Researcher: The target is glutaredoxin from Actinomycetota: MTGASPQPAGEPQLGATRVDITVVSTPACHYCADAELALTVIADRYPIHVRIVELESPEGLRLTARHRPAMSPLVLVNGQFFSAGRLPRKKLLAVLSTAIAEGTSSGDGSWVAS

The starting nanobody, numbered sequentially along its chain, is: QLQLQESGPGLVKPSETLSLTCTVSGGSISTSYYYWSWIRQPPGKGLEWIGHIKLSFGPYYNPSLENRVTISVDTSKNQFSLKLSSVTAADTAVYYCARSTFLRRDSGYYDYRGQGTLVTVSS

Co-folded model of the target and the binder:
Amino acid sequence: MTGASPQPAGEPQLGATRVDITVVSTPACHYCADAELALTVIADRYPIHVRIVELESPEGLRLTARHRPAMSPLVLVNGQFFSAGRLPRKKLLAVLSTAIAEGTSSGDGSWVAS
Amino acid sequence: QLQLQESGPGLVKPSETLSLTCTVSGGSISTSYYYWSWIRQPPGKGLEWIGHIKLSFGPYYNPSLENRVTISVDTSKNQFSLKLSSVTAADTAVYYCARSTFLRRDSGYYDYRGQGTLVTVSS
Repeated sequence: MTGASPQPAGEPQLGATRVDITVVSTPACHYCADAELALTVIADRYPIHVRIVELESPEGLRLTARHRPAMSPLVLVNGQFFSAGRLPRKKLLAVLSTAIAEGTSSGDGSWVAS
Repeated sequence: QLQLQESGPGLVKPSETLSLTCTVSGGSISTSYYYWSWIRQPPGKGLEWIGHIKLSFGPYYNPSLENRVTISVDTSKNQFSLKLSSVTAADTAVYYCARSTFLRRDSGYYDYRGQGTLVTVSS
């Protein structure tokens, strides 16, 4: 009997693996605007799914309490802390390239912004 | 509840400008949190993101279309608009306006979407 089939031909996603990015954002925040714009451009070429969470929403408050970012925006990659403040785009692209090459978007991302 | 409704001509001649308006009711377009988006679906194809606007940041457009697209907001009328210039038959599609909290390139994450309006580009 043949092994497990490839994923059905339903709605395609960008590539075989999707990386989930969460941005905790607030109005009148230059780094937030910069991050959201950069991520819009990155989404053209990488199979990322970017969710924007309002800082003062219940979820935003919970994420801020958990991760205690020193500056906005807080950025998570696959649910793990990635950065706070100015988005380190070069580091992010390296992480995305590695994650997509390995064919998985979930699990053990221990992304730490330094 | 929040409703979005597209309006504009259903037939546009090649080389002219397609112009659509999305009227928002049951809520305010002036909130700064949401992306107000235009998307389209050509016959027999999937959804294509045209662009969006977020009031605090301004518009951003699909790079493949950006030289021909303008998205604008009229807060006094609670509307946002699409202009797509220099149209060809390839621009024939059902056009939708939508709201989201996602940076959208695919179809799954609009929390409110209009019913869609067919625009045919034909001589």

Modeller: All structures and binding changes here are computed, not measured, and reflect how a structure prediction model rates each variant's interface.

Researcher: What happens with K54L in the binder's CDR2 and F102V in its CDR3?

Modeller: That candidate is predicted to bind worse than the start. Lys54 forms a salt bridge with target Glu36, and Phe102 rests against target His49 and Arg51. Leucine cannot pair with a carboxylate, which may explain the loss, but the variant has no reliable pose and this pair alone cannot separate the changes.

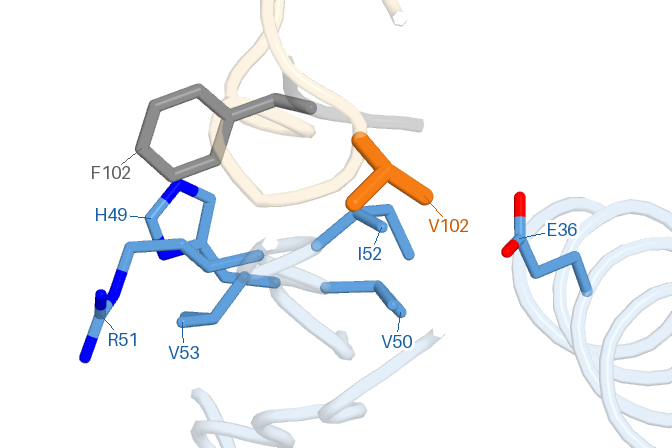
F102V laid onto the earlier pose, with the old side chain gray, the new one orange, and target Glu36 and His49 through Val53 blue. The close-ups each come from a single predicted structure, whose polar contacts are dashed; the description keeps to bonds found in a majority of the models.

Researcher: How about S32N and Y33L in CDR1?

Modeller: Computed binding goes down. Ser32 only grazes target Pro27, whereas Tyr33 lies along the target strand from Ile52 to Glu54 and hydrogen-bonds to its backbone. The new contacts are uncertain, but leucine has neither the ring nor the hydroxyl for that role.

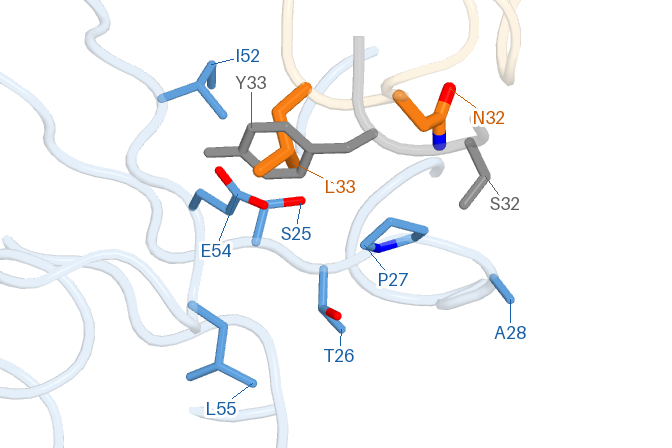
Y33L and S32N with target Ser25 through Ala28, Ile52, Glu54 and Leu55.

Researcher: And F102V alone?

Modeller: It ranks about the same, so the start remains the current lead. In a shifted pose, Val102 still touches target His49 but leaves Arg51. The aromatic ring seems dispensable, which points to K54L as the likelier cause of the first candidate's decline.

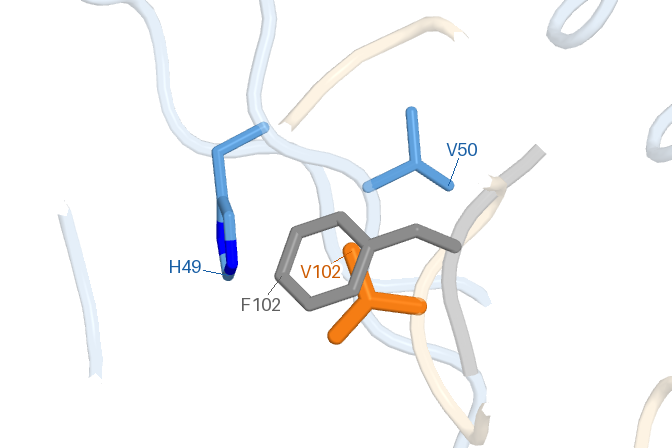
F102V beside target His49 and Val50, with the old binder laid onto the new pose.

Researcher: What if F102V comes with Y60N in CDR2?

Modeller: The modelled interaction gets weaker, and no dependable pose emerges. Tyr60 covers Leu37, Thr40 and Val41 on the target helix. Since F102V alone is neutral, the likely problem is that small, polar asparagine cannot cover this largely nonpolar patch.

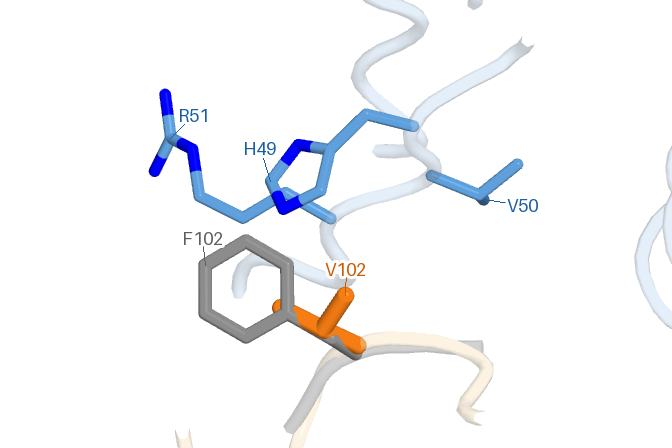
F102V with target His49, Val50 and Arg51.

Researcher: What does L103H do in CDR3?

Modeller: It is expected to reduce affinity. Leu103 sits between the target's helix and strand, touching Glu36, Leu39, Val50 and Ile52, and its backbone hydrogen-bonds to that of Val50. The variant cannot be placed reliably, but a flat, polar histidine probably suits this niche less than leucine does.

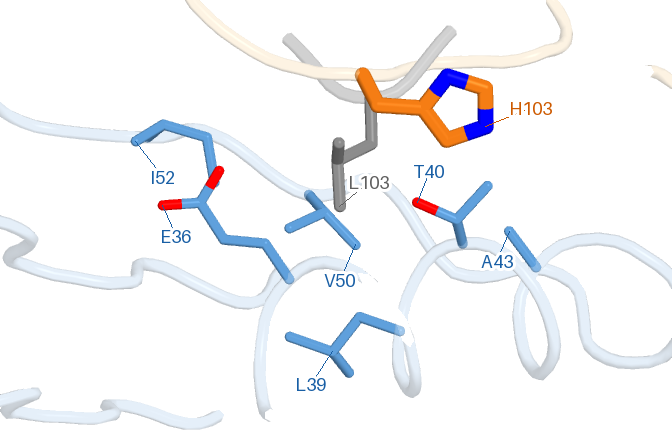
L103H laid onto the earlier pose, among target Glu36, Leu39, Thr40, Ala43, Val50 and Ile52.

Researcher: How does Y33I fare with F57K in CDR2?

Modeller: The pair ranks lower, with its placement unresolved. Isoleucine cannot supply Tyr33's hydroxyl, and lysine puts a charge where Phe57 leans on target Cys32, Ala33 and Glu36. Either change could be responsible.

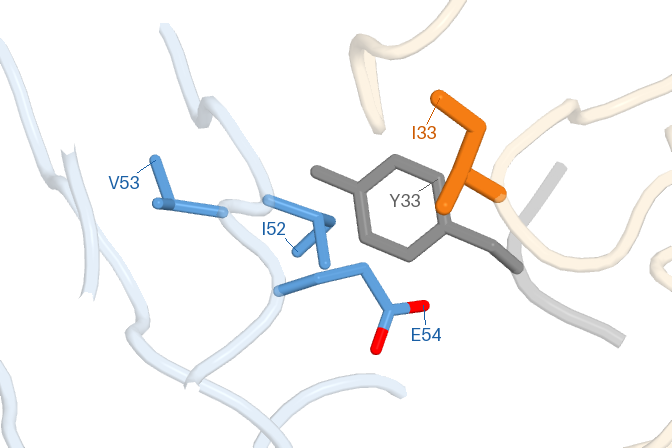
Y33I with target Ile52, Val53 and Glu54.

Researcher: And Y35F in CDR1 together with Y60N?

Modeller: This candidate is predicted to bind worse. Tyr35 hydrogen-bonds to target Glu36 and touches Ile52. Phenylalanine cannot make that bond, while Y60N takes a ring off the target helix. Without a trustworthy pose, their shares are unclear.

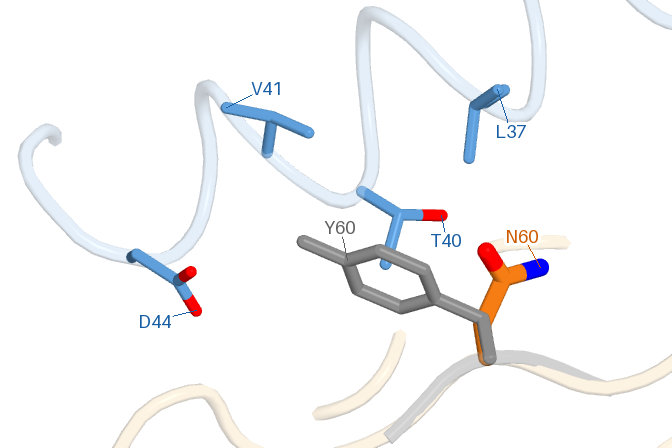
Y60N laid onto the earlier pose, near target Leu37, Thr40, Val41 and Asp44.

Researcher: What about Y35F by itself?

Modeller: Computed binding goes down, and the binder's position is uncertain. Only a hydroxyl is removed, which suggests that Tyr35's hydrogen bond to target Glu36 matters and the ring alone is not enough.

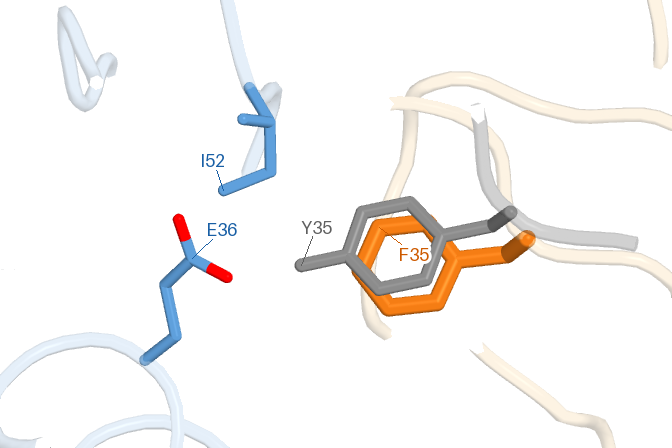
Y35F with target Glu36 and Ile52.

Researcher: What comes of F102D and R104S, both in CDR3?

Modeller: They are expected to enhance affinity, and this candidate becomes the current lead. Asp102 keeps the contact with target Arg51 but gives up His49. Ser104 now touches that histidine, whereas Arg104 has no steady partner. As the pose shifts, binder Tyr33 reaches target Pro27, and binder Arg105 hydrogen-bonds to the backbone of target Thr40. A less positive loop may sit more comfortably near Arg51, though no salt bridge to it appears and neither change can be credited alone.

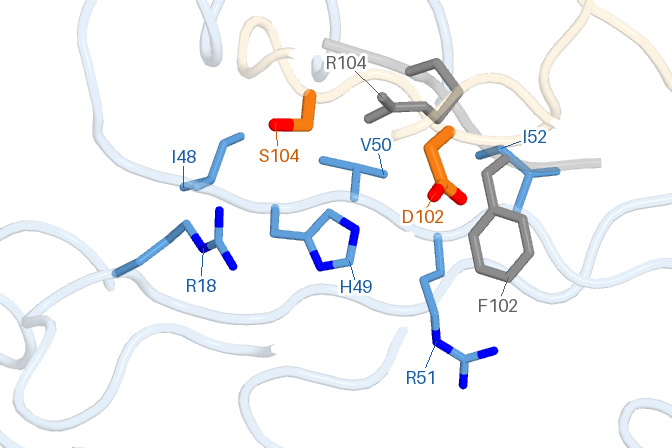
F102D and R104S with target Arg18 and Ile48 through Ile52.

Researcher: On that lead, what do Y33F and Y60E do?

Modeller: The modelled interaction gets much weaker, with no settled pose. In the lead, Tyr33 touches target Pro27 and Glu54, while Tyr60 lies over target Thr40 and Val41 and hydrogen-bonds to Asp44. Glutamate could repel that aspartate, although losing Tyr33's hydroxyl may also contribute.

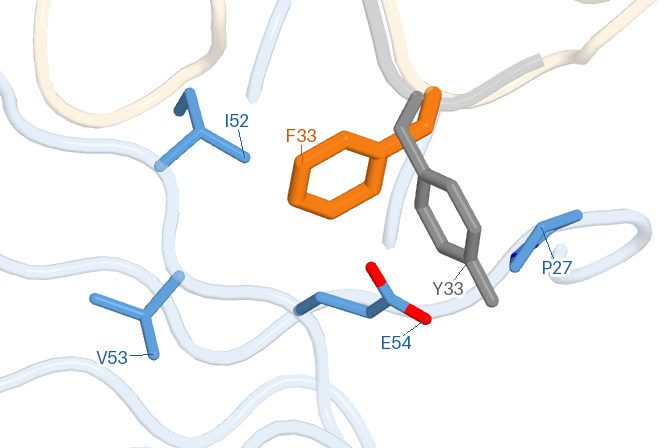
Y33F laid onto the earlier pose, beside target Pro27, Ile52, Val53 and Glu54.

Researcher: And Y60S alone?

Modeller: It ranks far lower. Serine keeps a hydroxyl, but is probably too short to reach target Asp44 or cover Thr40 and Val41 as tyrosine does. Its own contacts cannot be assigned.

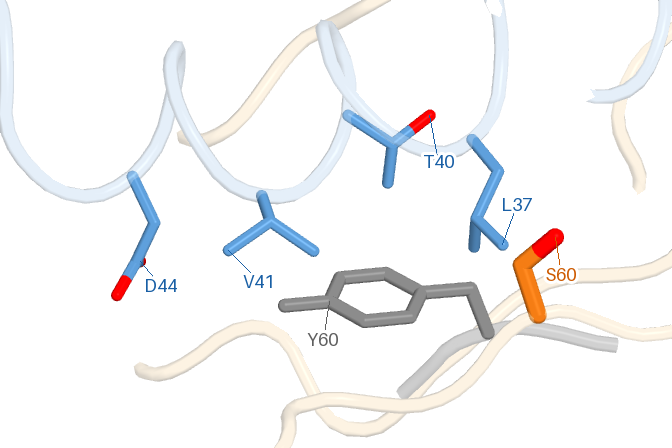
Y60S with target Leu37, Thr40, Val41 and Asp44.

Researcher: How about Y60N with T101D in CDR3?

Modeller: Computed binding drops sharply, leaving no clear arrangement. Thr101 hydrogen-bonds to target Ile52 backbone to backbone, which aspartate could in principle preserve. Losing Tyr60's hold on the helix is a plausible cause given Y60S, but T101D may add to it.

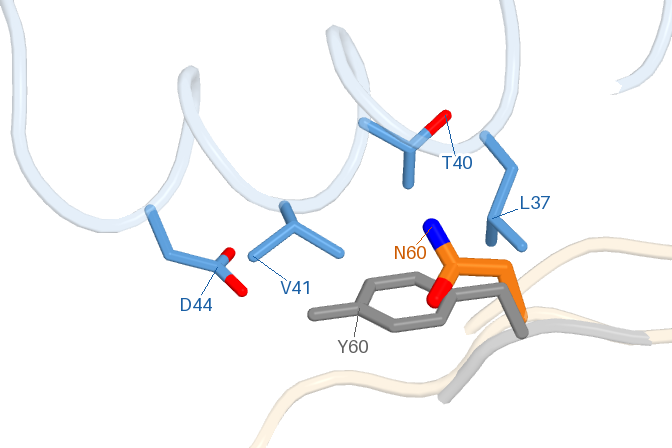
Y60N laid onto the earlier pose, with target Leu37, Thr40, Val41 and Asp44.

Researcher: What does F57V do?

Modeller: It is predicted to bind better and joins F102D and R104S in the current lead. Val57 keeps the phenylalanine's contacts with target Ala33 and Glu36 and adds Leu37. A compact, branched side chain may fit this helix face more closely. The gain comes even though the shifted pose loses the backbone bond between binder Thr101 and target Ile52.

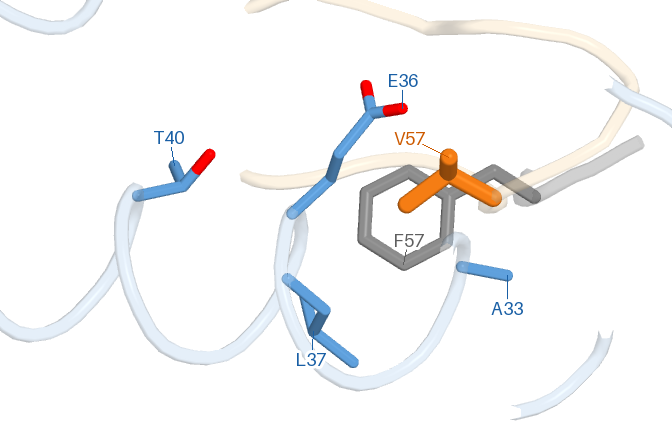
F57V with target Ala33, Glu36, Leu37 and Thr40.

Researcher: And D102V with G108S, both in CDR3?

Modeller: The modelled interaction gets stronger, so both are carried forward. Position 102 trades target Arg51 for His49, the pose shifts, and binder Thr101 regains its backbone bond to target Ile52. Neither glycine nor serine at 108 has a steady target contact. Valine may favor a strand-like backbone, or serine may restrain the loop, but the pair does not tell us which matters.

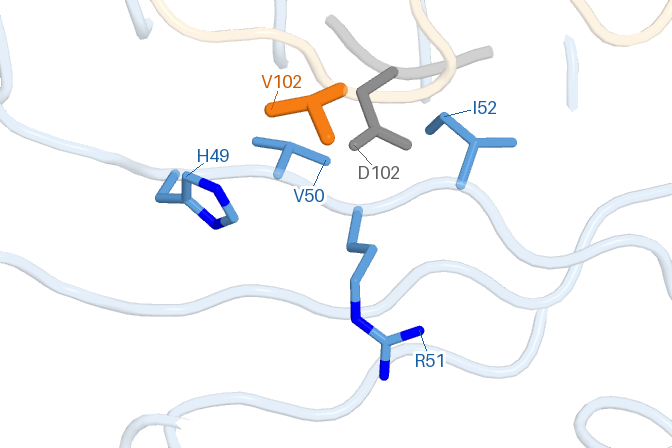
D102V with target His49, Val50, Arg51 and Ile52.

Researcher: What about Y33R with S56I in CDR2?

Modeller: That is expected to reduce affinity greatly. In the current lead, Tyr33 hydrogen-bonds to the backbones of target Ser25 and Leu55 and rests against Pro27 and Glu54. Arg33, in a shifted pose, keeps only Glu54. Ile56 also loses the serine's faint contacts with target Pro27 and Ala33. The tyrosine looks like the larger loss, though it is not isolated here.

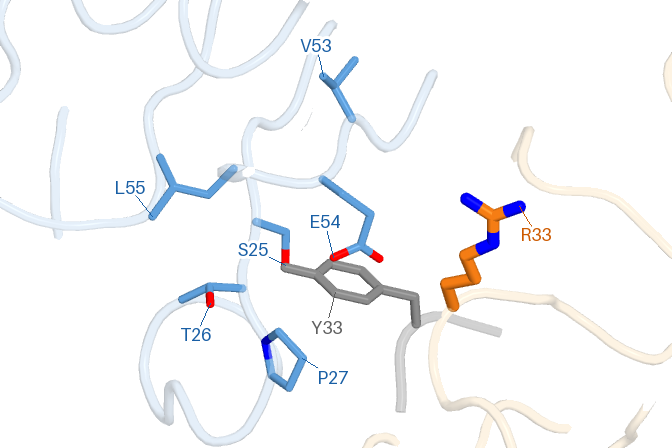
Y33R with target Ser25 through Pro27 and Val53 through Leu55.

Researcher: How does S56T compare with the lead?

Modeller: It ranks lower. The pose shifts, and Thr56 sits against target Pro27, where serine only brushes Pro27 and Ala33. The contacts do not explain the decline.

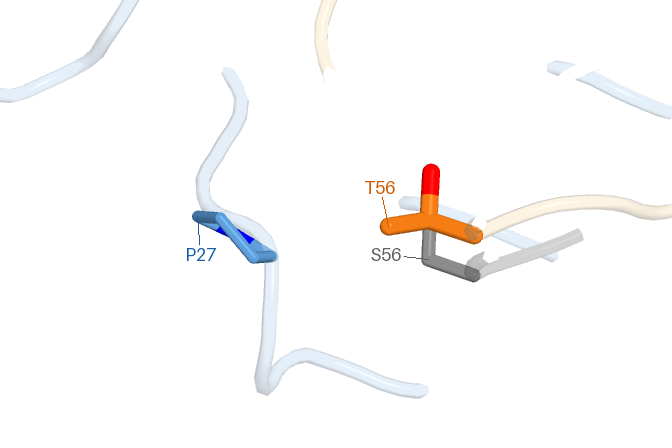
S56T with target Pro27.

Researcher: And Y60L?

Modeller: It is predicted to bind far worse, with no reliable placement. Tyr60 contacts target Thr40, Val41 and Asp44 and hydrogen-bonds to the aspartate. Hydrophobic character alone appears insufficient. Taken with Y60S, this suggests the site favors a long, flat side chain with a polar tip.

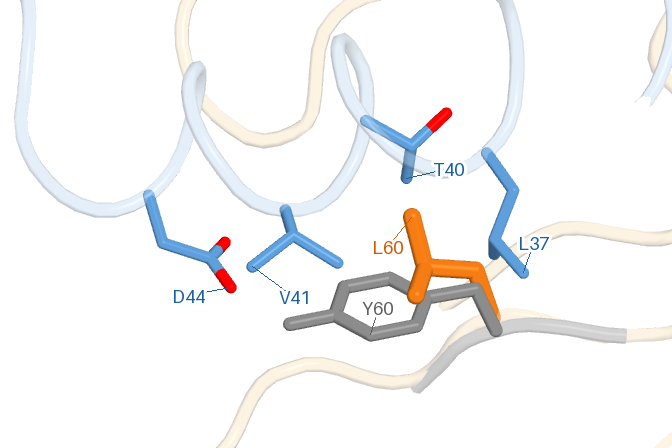
Y60L laid onto the earlier pose, near target Leu37, Thr40, Val41 and Asp44.

Researcher: What happens with K54L plus R105Y in CDR3?

Modeller: Computed binding goes down steeply. Lys54 forms a salt bridge with target Glu36. Arg105 forms another with target Asp44, touches Ala43 and hydrogen-bonds to the backbone of Thr40. The new contacts are unresolved, but removing both positive charges probably costs the binder its electrostatic match to this acidic helix.

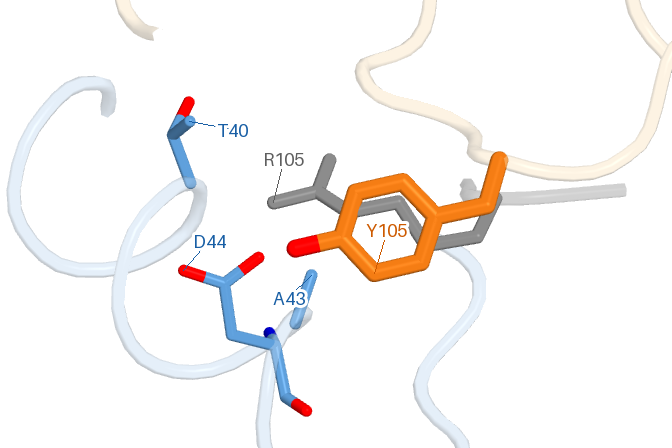
R105Y laid onto the earlier pose, beside target Thr40, Ala43 and Asp44.

Researcher: Which candidate ranks highest overall?

Modeller: The one carrying F57V, F102V, R104S and G108S relative to the start. It is predicted to bind far better than the start, with moderate confidence in its modelled interface. Its sequence is: QLQLQESGPGLVKPSETLSLTCTVSGGSISTSYYYWSWIRQPPGKGLEWIGHIKLSVGPYYNPSLENRVTISVDTSKNQFSLKLSSVTAADTAVYYCARSTVLSRDSSYYDYRGQGTLVTVSS

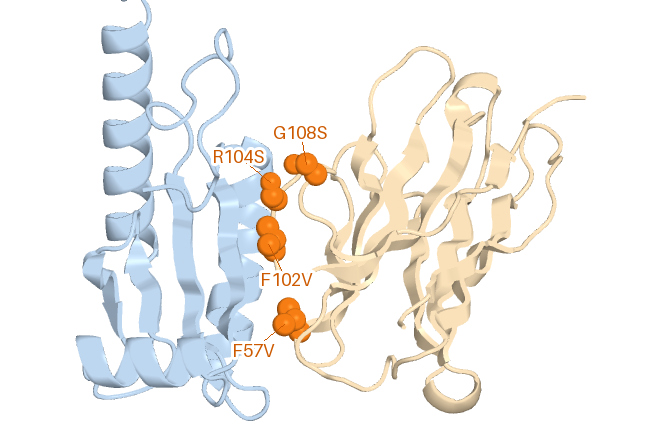
The whole final complex, with the target pale blue, the binder pale orange and the side chains that differ from the start as orange spheres.

Researcher: So what does this target want from a binder?

Modeller: The predictions favor positive charges and hydrogen-bond donors facing the helix's acidic residues: binder Lys54 and Tyr35 for target Glu36, and binder Arg105 and Tyr60 for target Asp44. They also favor binder Leu103 between helix and strand, with the backbones of binder residues 101 and 103 bonded to target Ile52 and Val50. Binder Tyr33 spans the target's loop and strand near Pro27 and Glu54. Every candidate replacing it ranks lower, though each carries a second change.

Smaller side chains suit other binder positions. Valine is preferred to phenylalanine at 57 and is sufficient at 102, serine outranks threonine at 56, and serines at 104 and 108 belong to favorable pairs. The predictions argue against replacing Tyr60, removing Tyr35's hydroxyl, putting histidine at 103, or stripping away the charges that meet the target helix.